# An antibody Fv against a Chondromyces STAS/SEC14 domain protein

The target is a STAS/SEC14 domain-containing protein from Chondromyces crocatus. The site combines a helical stretch from Phe118 to Leu133 with neighbouring loops and the nearby helical residues Val94 and Arg97.

Target: MGQPASEGIMRHSAPRWASRSPEPSRLVVRGAQKAAIGQHVLWVEPSGLLCLTLRGAVSPDEVEQIIAYDRFVAAQYGHVLTLLDVSEMGDVPVSTRKMVRLATDLPLRGIAVHGASFQARLIIRMVLMAYQLFAEDRDNPLAFFAGEGGARSWLQVRHARVVRAA

Starting Fv: VH: QVQLQESGPGLVKPSQTLSLTCTVSGGSISSFSYLWSWIRQPPGKGLEWIGVILVNGSTEYSPSLKSRVSISWDTSKNQFSLKLSSVTPADTAVYYCARGRLDDSDIYLDYWGQGTMVTVSS VL: QSALTQPPSVSGTPGQSVTISCAGANNDTGRYDYVSWYQQLPGTAPKLMIYKVSERPSGIPDRFSGSKSGNTASLTISGLQAEDEADYYCASFGSDDGGVFGTGTKLTVL

Predicted complex (target, then binder):
């Protein structure tokens, strides 16, 4: 029920992703509920931080669902900051990597990855490379960390930059 | 058909920087799936992976060489280069460049250059 | 710690089958789930023979086959021919240390 976030947007021409995102639900706003997407787990913290844990192989349909949550977060907060745990990530087929094209219009402002193997780092770098080819924003939102603590600290700095620029 | 060719000096003095270039022809250098690698083989010994570069300049290096190695692109010339600093005679080897592919989570090197011998000696 | 161990040499006679093993240094992880195999003829660059443990690139005869059991990969050459005499290397990029080649195996055709 509550007031939609659309009243906080002062721009006359809202980004396309903002007008097509669902209204925040009580479940998502509470941040305690985790969504399952196959074996993967996703939740949004009260601050707007999108948290994603990948477990096993990642399919194209799963990425499409993940991007829907990115769109929700972008509509609610005006940016996307992601904490990404890939310590148990499996195969990522080429068809899955190509799904990044669905996200090129999103305001991805920080993606902190932790737990990545050598293969995972290369997969994620290739996905970012594909994103940057099609996205107008040339900023590199990606950073790798050994553990969650460093990843979260870095995202706090990125969040401060996004708030200051608003 | 993609082809790779190494070039550079065959003789390098100790403590100097070894510098090699790989020219890529006969195909596109960009892909979600391609990575570009340097490998070396000391005389009479096995293959040793040195590192990889993606077309956007991102790199990953062998831990044993990481402090001395740099790989870079010149995309306007379809070339990528290896620099190995502070060389010793132990760096004497045939140096190969190769195209790699990332297929699902499998990495393999499907096209190799002919190799170029580099001798490190006074 | 990122070593792939191969026998130093194997031999066979024309028409026989030979198998070259490739074992991870510790064999206690799944880090080497994917393995590729390379043939190096004397004085030449390595050539990809097998990828994804068992897949053959176009142009590679089906007498070259790959398999994996646990953390040990195997290359089998059936119908052995004189031109198969070469050095053979396995490789894996699944380690945290990046790419690792095996120790190499010299195949002699008697």
């Amino acid at each position: 029920m509550g007031q939609p976030a659309s009243e906080g947007i002062m721009r006359h021409s809202a980004p396309r992703w903002a007008s097509r995102s669902p209204e925040p639900s009580r479940l998502v706003v509470r941040g305690a509920q985790k969504a399952a997407i196959g074996q993967h787990v996703l939740w949004v913290e009260p601050s707007g931080l999108l948290c994603l844990t990948l477990r096993g192989a990642v399919s194209p349909d799963e990425v499409e669902q993940i991007i829907a949550y990115d769109r929700f977060v972008a509509a609610q907060y005006g940016h996307v900051l992601t904490l990404l745990d890939v310590s148990e990530m499996g195969d990522v087929p080429v068809s899955t990597r190509k799904m990044v094209r669905l996200a090129t219009d999103l305001p991805l402002r920080g993606i902190a990855v932790h737990g990545a193997s050598f293969q995972a780092r290369l997969i994620i770098r290739m996905v970012l490379m594909a994103y940057q080819l099609f996205a107008e924003d040339r900023d590199n939102p990606l950073a790798f960390f050994a553990g969650e603590g460093g990843a979260r600290s870095w995202l706090q700095v990125r969040h401060a930059r996004v708030v200051r620029a608003a | 058909q993609v082809q790779l060719q190494e070039s550079g000096p065959g003789l390098v003095k100790p403590s100097q920087t070894l510098s090699l270039t790989c020219t890529v022809s006969g195909g596109s250098i960009s892909s979600f799936s391609y990575l570009w690698s340097w490998i070396r083989q000391p005389p009479g010994k096995g293959l040793e992976w040195i590192g990889v570069i993606l077309v956007n300049g991102s790199t990953e290096y062998s831990p044993s060489l990481k402090s001395r190695v740099s790989i870079s692109w010149d995309t306007s010339k379809n070339q990528f280069s290896l620099k190995l600093s502070s060389v010793t005679p132990a760096d004497t080897a045939v140096y190969y460049c190769a195209r790699g592919r990332l297929d699902d989570s499998d990495i393999y090197l499907d096209y190799w250059g002919q190799g170029t011998m580099v001798t490190v000696s006074s | 710690q990122s070593a792939l161990t191969q026998p130093p040499s194997v031999s066979g006679t024309p028409g026989q089958s030979v198998t070259i093993s490739c074992a991870g240094a510790n064999n206690d992880t799944g880090r080497y789930d994917y393995v590729s195999w390379y043939q190096q003829l004397p004085g030449t660059a390595p050539k990809l023979m097998i990828y994804k443990v068992s897949e053959r690139p176009s142009g590679i005869p089906d007498r070259f086959s790959g398999s994996k059991s646990g953390n040990t990969a195997s290359l089998t050459i059936s119908g052995l021919q004189a031109e198969d005499e070469a050095d053979y290397y396995c490789a894996s990029f699944g380690s945290d240390d990046g790419g690792v080649f095996g120790t190499g195996t010299k195949l002699t055709v008697l």

All structures and binding outcomes here are computed, not measured. H: and L: mark the binder's heavy and light chains, numbered sequentially, and unprefixed residues belong to the target. Each mutant is compared with the parent sequence, the best design so far.

## The heavy chain along the helix

The first mutant combines H:glutamate 60 to glutamine with H:leucine 102 to isoleucine. H:Glu60 lies against Phe118 and forms salt bridges with Arg121 and Arg125. H:Leu102 contacts Arg97, Leu122, Ile123 and Met126, and its backbone hydrogen-bonds to Arg97. Following these substitutions, the predicted complex is far less stable, with no reliable placement of the Fv. Lost charge pairing or an altered side-chain shape could be responsible.

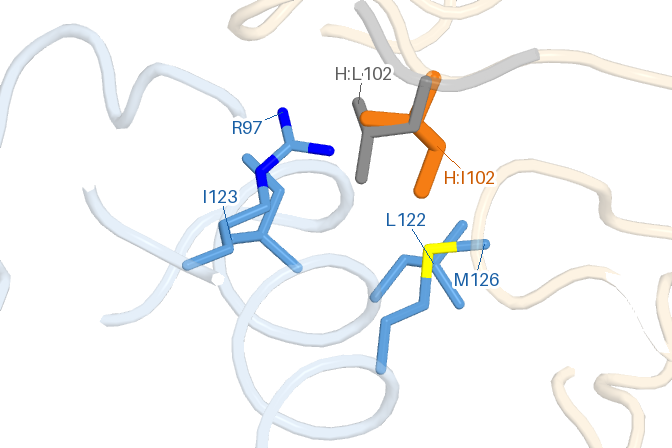
H:leucine 102 to isoleucine beside Arg97, Leu122, Ile123 and Met126, with the old side chain gray, the new one orange and target residues blue. Only one of the repeated predictions is pictured each time, with dashes for its possible hydrogen bonds; the description keeps to bonds found in a majority of the models.

H:leucine 35 to arginine replaces a side chain resting on Leu122 and Met126. This mutant is expected to bind much worse. Its binding geometry is uncertain, but burying a charge against two nonpolar residues is probably costly.

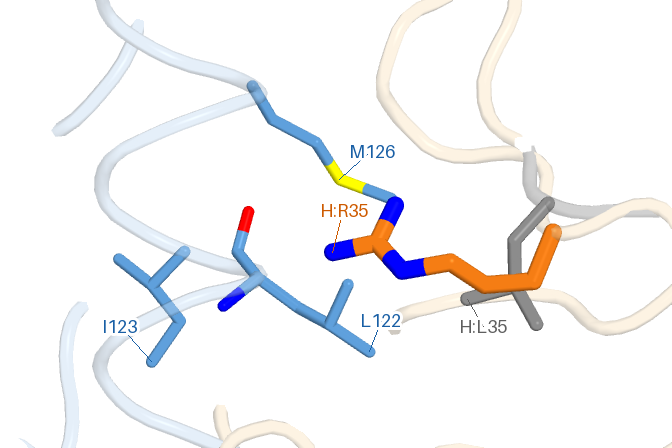
H:leucine 35 to arginine near Leu122, Ile123 and Met126, overlaid on the parent's pose.

## CDR-L3 and the heavy-chain loops

L:glycine 94 to glutamate adds a side chain where the parent only grazes Gln119. Predicted affinity is essentially flat. The glutamate leans on Gln119, and H:Leu54 picks up Met129, but these contacts apparently add little. The parent stays.

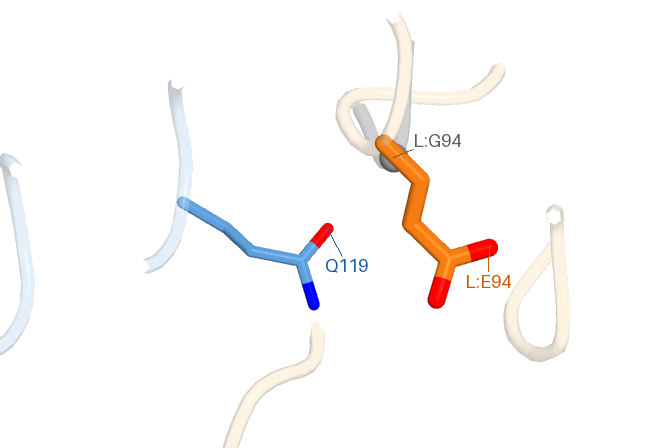
L:glycine 94 to glutamate beside Gln119.

Next, H:leucine 102 to arginine accompanies L:glycine 94 to threonine, altering the contact with Arg97, Leu122, Ile123 and Met126 and the light touch on Gln119. The model flags a large affinity loss and finds no dependable pose. I suspect the arginine, which brings positive charge to a greasy patch beside Arg97, though the threonine may contribute.

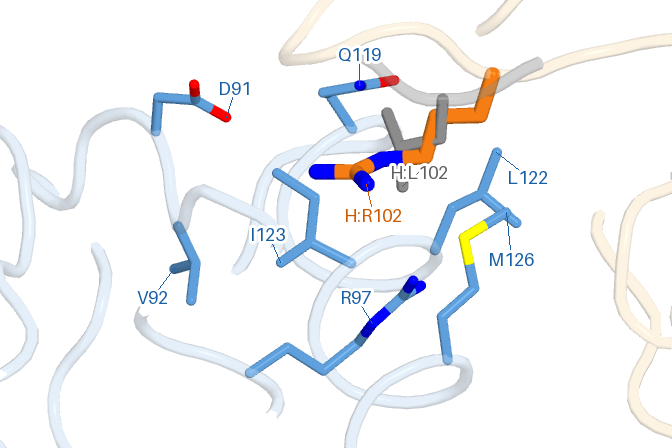
H:leucine 102 to arginine among Asp91, Val92, Arg97, Gln119, Leu122, Ile123 and Met126.

H:serine 33 to threonine comes with H:glutamate 60 to lysine. The serine brushes Val94, Arg97 and Met126, while the glutamate pairs with Arg121 and Arg125. Once both are made, the modelled interaction is badly undermined, and the orientation becomes uncertain. Lysine would plausibly repel both arginines, but the threonine's share is unknown.

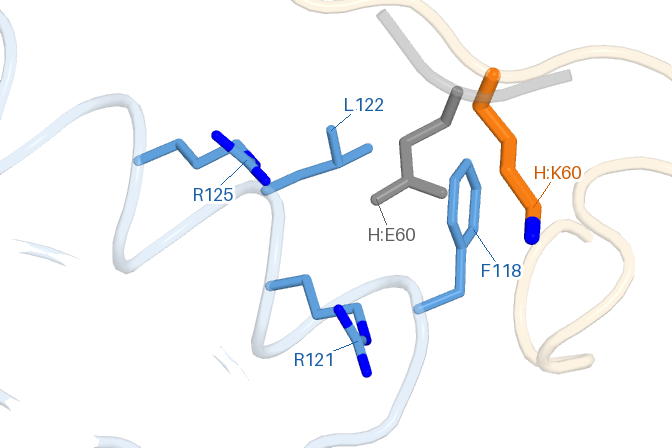
H:glutamate 60 to lysine near Phe118, Arg121, Leu122 and Arg125.

H:glutamate 60 to tyrosine and L:glycine 98 to tryptophan replace the arginines' partner and a glycine that skims Phe118. This sequence is predicted to bind far more loosely, without a trustworthy pose. Missing salt bridges, crowding by two large rings, or both could explain it.

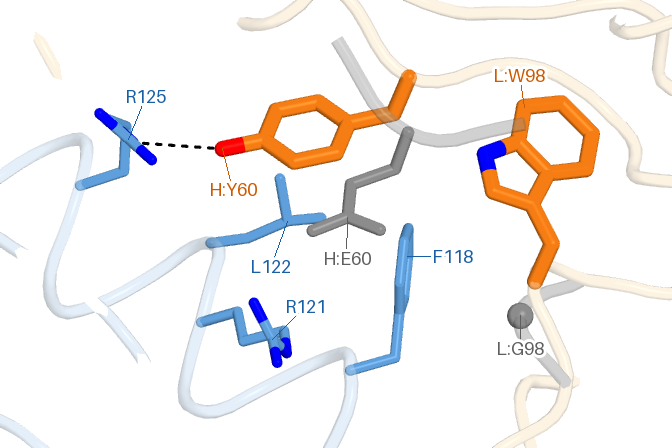
H:glutamate 60 to tyrosine and L:glycine 98 to tryptophan around Phe118, Arg121, Leu122 and Arg125.

H:leucine 35 to glutamate and H:leucine 102 to methionine change two residues that both contact Leu122 and Met126. The computed complex is much less stable, and its contacts cannot be read reliably. A buried charge at H:35 would echo the arginine result, although methionine may also fit poorly.

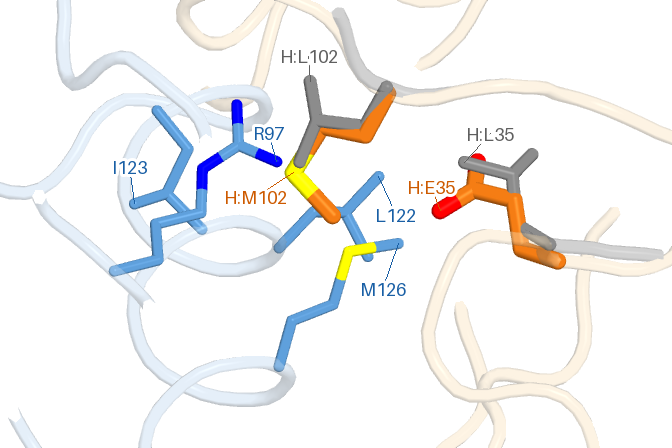
H:leucine 35 to glutamate and H:leucine 102 to methionine near Arg97, Leu122, Ile123 and Met126, overlaid on the parent's pose.

L:glycine 98 to isoleucine revisits the glancing contact with Phe118. This mutant is expected to bind about as well as the parent, which is retained. Isoleucine still only skims the ring, while L:Ser95 gains a backbone hydrogen bond to it. The position seems to have room for moderate bulk without using it.

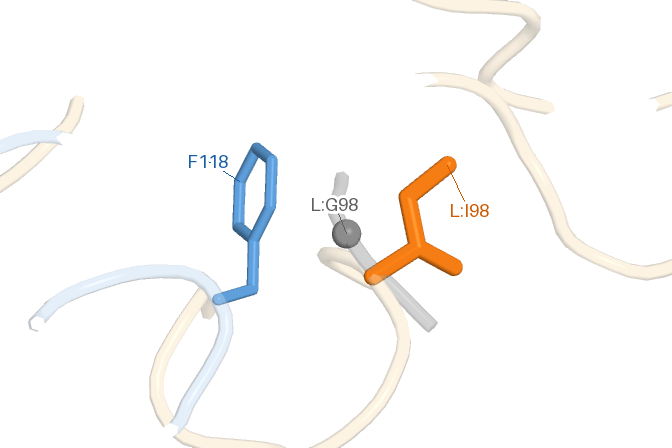
L:glycine 98 to isoleucine beside Phe118.

H:glutamate 60 to tyrosine returns, now with H:aspartate 106 to asparagine. The glutamate holds the two salt bridges, whereas the aspartate hardly reaches Gln119. Predicted affinity falls sharply, and no pose is convincing. Every mutant lacking H:Glu60 has fared this way, which implicates its charge, though each carries a second substitution.

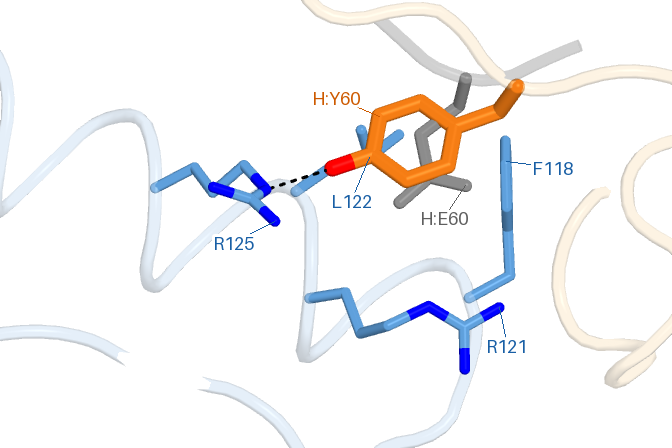
H:glutamate 60 to tyrosine near Phe118, Arg121, Leu122 and Arg125.

In CDR-H2, H:leucine 54 to tyrosine is paired with H:valine 55 to isoleucine. The leucine lies on Arg125 and Met126, and the valine on Met129. The prediction points to a large affinity loss, with the binding mode unresolved. Both replacements are bigger, so the loop may lack room against the helix.

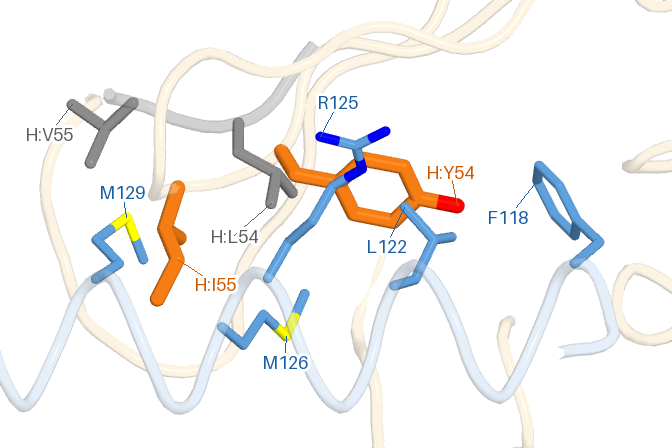
H:leucine 54 to tyrosine and H:valine 55 to isoleucine near Phe118, Leu122, Arg125, Met126 and Met129, overlaid on the parent's pose.

## The start of the helix

L:aspartate 96 to glycine removes a side chain in marginal contact with Ser117, Phe118 and Arg121. With this substitution, the modelled interaction is strengthened, and the mutant becomes the parent sequence. L:Gly96 now makes a backbone-to-backbone hydrogen bond with Phe118, and L:Gly94 makes one with Gln119, although H:Leu102 loses Leu122. Glycine's flexibility probably lets CDR-L3 settle against the start of the helix.

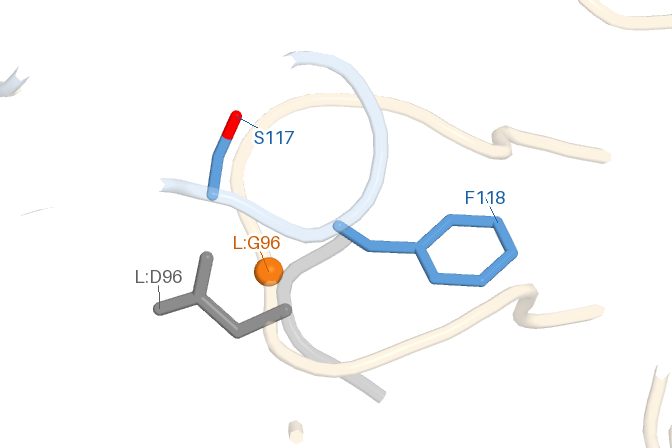
L:aspartate 96 to glycine beside Ser117 and Phe118.

H:isoleucine 107 to tyrosine changes a residue that, in this parent, contacts Gln119 and Leu122. The sequence is predicted to bind with roughly unchanged tightness and is not kept. Tyrosine contacts Phe118 and Leu122, H:Leu102 regains Leu122, and H:Ser105 hydrogen-bonds to Asp91. However, H:Asp104 also approaches Asp91, and that repulsion may offset the gains.

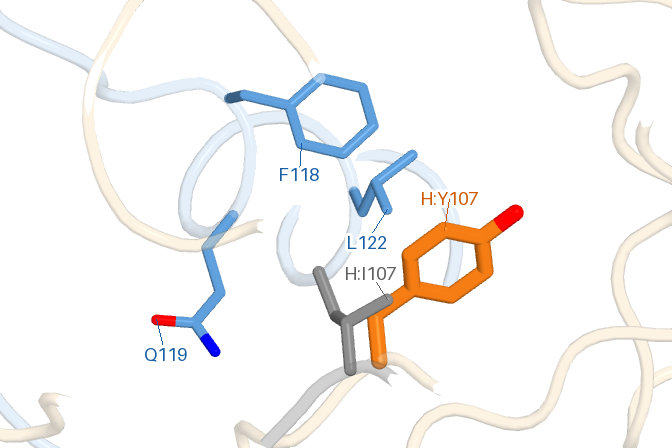
H:isoleucine 107 to tyrosine among Phe118, Gln119 and Leu122.

H:isoleucine 107 to lysine alters the same contacts with Gln119 and Leu122. The predicted complex is far less stable, with no well-defined arrangement. Since isoleucine and tyrosine both suit the position, burying a charge is the likely problem.

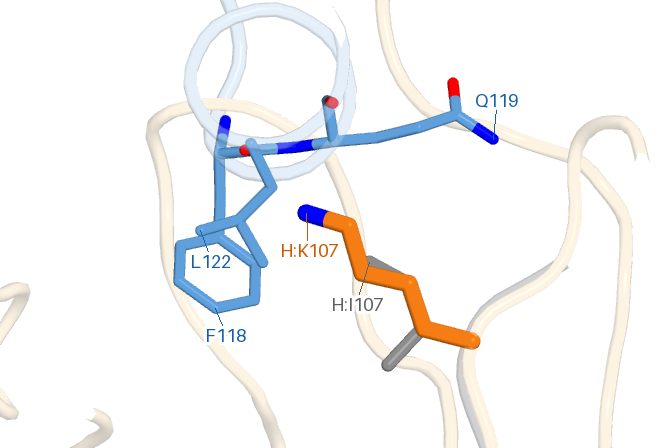
H:isoleucine 107 to lysine near Phe118, Gln119 and Leu122, overlaid on the parent's pose.

## The Leu122 and Met126 patch

H:leucine 35 to phenylalanine arrives with L:valine 53 to asparagine. The leucine sits on Leu122 and Met126, while the valine has no consistent target contact. This mutant is expected to bind better, and both substitutions pass into the parent sequence. Phenylalanine keeps the same two partners, and the asparagine makes no lasting contact. The ring may cover the nonpolar patch more fully, but neither substitution is tested alone.

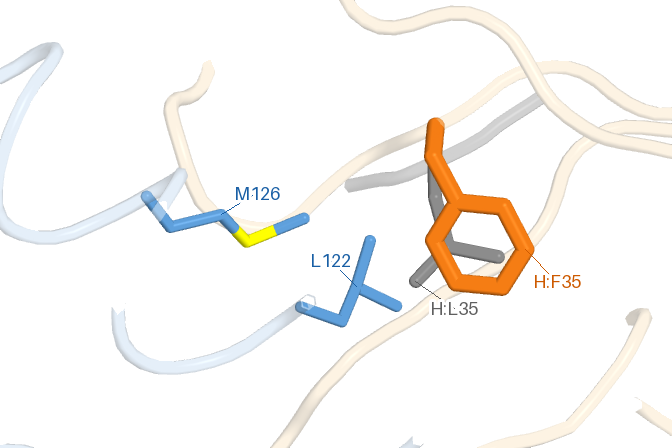
H:leucine 35 to phenylalanine beside Leu122 and Met126.

## Around Phe118

H:tyrosine 108 to phenylalanine is combined with L:phenylalanine 93 to leucine. The tyrosine makes no persistent target contact, whereas L:Phe93 rests on Phe118. Predicted affinity drops, so the parent stands. Leucine scarcely reaches Phe118, and H:Phe108 remains out of contact. H:Phe35 loses Met126, while H:Ser105 gains a hydrogen bond to Asp91. Reduced nonpolar contact probably outweighs that bond.

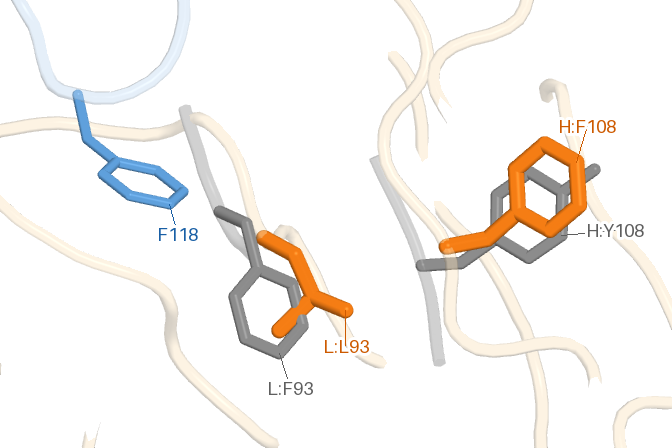
L:phenylalanine 93 to leucine and H:tyrosine 108 to phenylalanine, with Phe118 drawn.

L:phenylalanine 93 to leucine, made alone, isolates the residue resting on Phe118. The model again flags an affinity loss. Leucine only grazes the target ring, so this substitution is enough to hurt, probably by giving up contact between two aromatic rings.

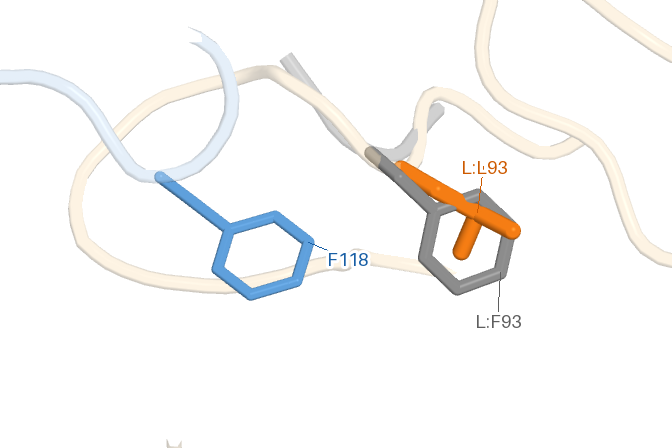
L:phenylalanine 93 to leucine beside Phe118.

## What the target wants

The best design carries L:aspartate 96 to glycine, H:leucine 35 to phenylalanine and L:valine 53 to asparagine. It is predicted to bind far better than the starting Fv, with a confidently modelled interface.

Final Fv: VH: QVQLQESGPGLVKPSQTLSLTCTVSGGSISSFSYFWSWIRQPPGKGLEWIGVILVNGSTEYSPSLKSRVSISWDTSKNQFSLKLSSVTPADTAVYYCARGRLDDSDIYLDYWGQGTMVTVSS VL: QSALTQPPSVSGTPGQSVTISCAGANNDTGRYDYVSWYQQLPGTAPKLMIYKNSERPSGIPDRFSGSKSGNTASLTISGLQAEDEADYYCASFGSGDGGVFGTGTKLTVL

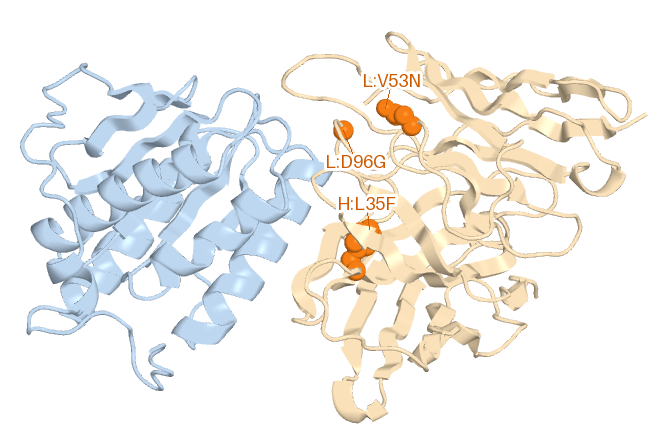
The final complex, with the target pale blue, the binder pale orange and side chains that differ from the start as orange spheres.

The predictions favor nonpolar cover along the helix. Phe118 is surrounded by L:Phe93, H:Trp49, H:Val52 and H:Ile107, with a ring preferred over leucine at L:93. Leu122, Ile123, Met126 and Met129 are covered by H:Phe35, H:Leu102, H:Leu54 and H:Val55. A ring is accommodated at H:35 and H:107, whereas the other three appear best left as they are, on evidence from paired substitutions only.

At the polar edges, the predictions favor an acid at H:60 facing Arg121 and Arg125, and glycine at L:96, where backbone hydrogen bonds can form. The final model also has H:Asp104, H:Ser105 and L:Tyr34 hydrogen-bonding to the stretch from Asp91 to Arg97, though these positions are untested. Added side chains at L:94 and L:98 bring no predicted benefit. Above all, the predictions argue against charges at H:35, H:107 and probably H:102, and against giving up the acid at H:60.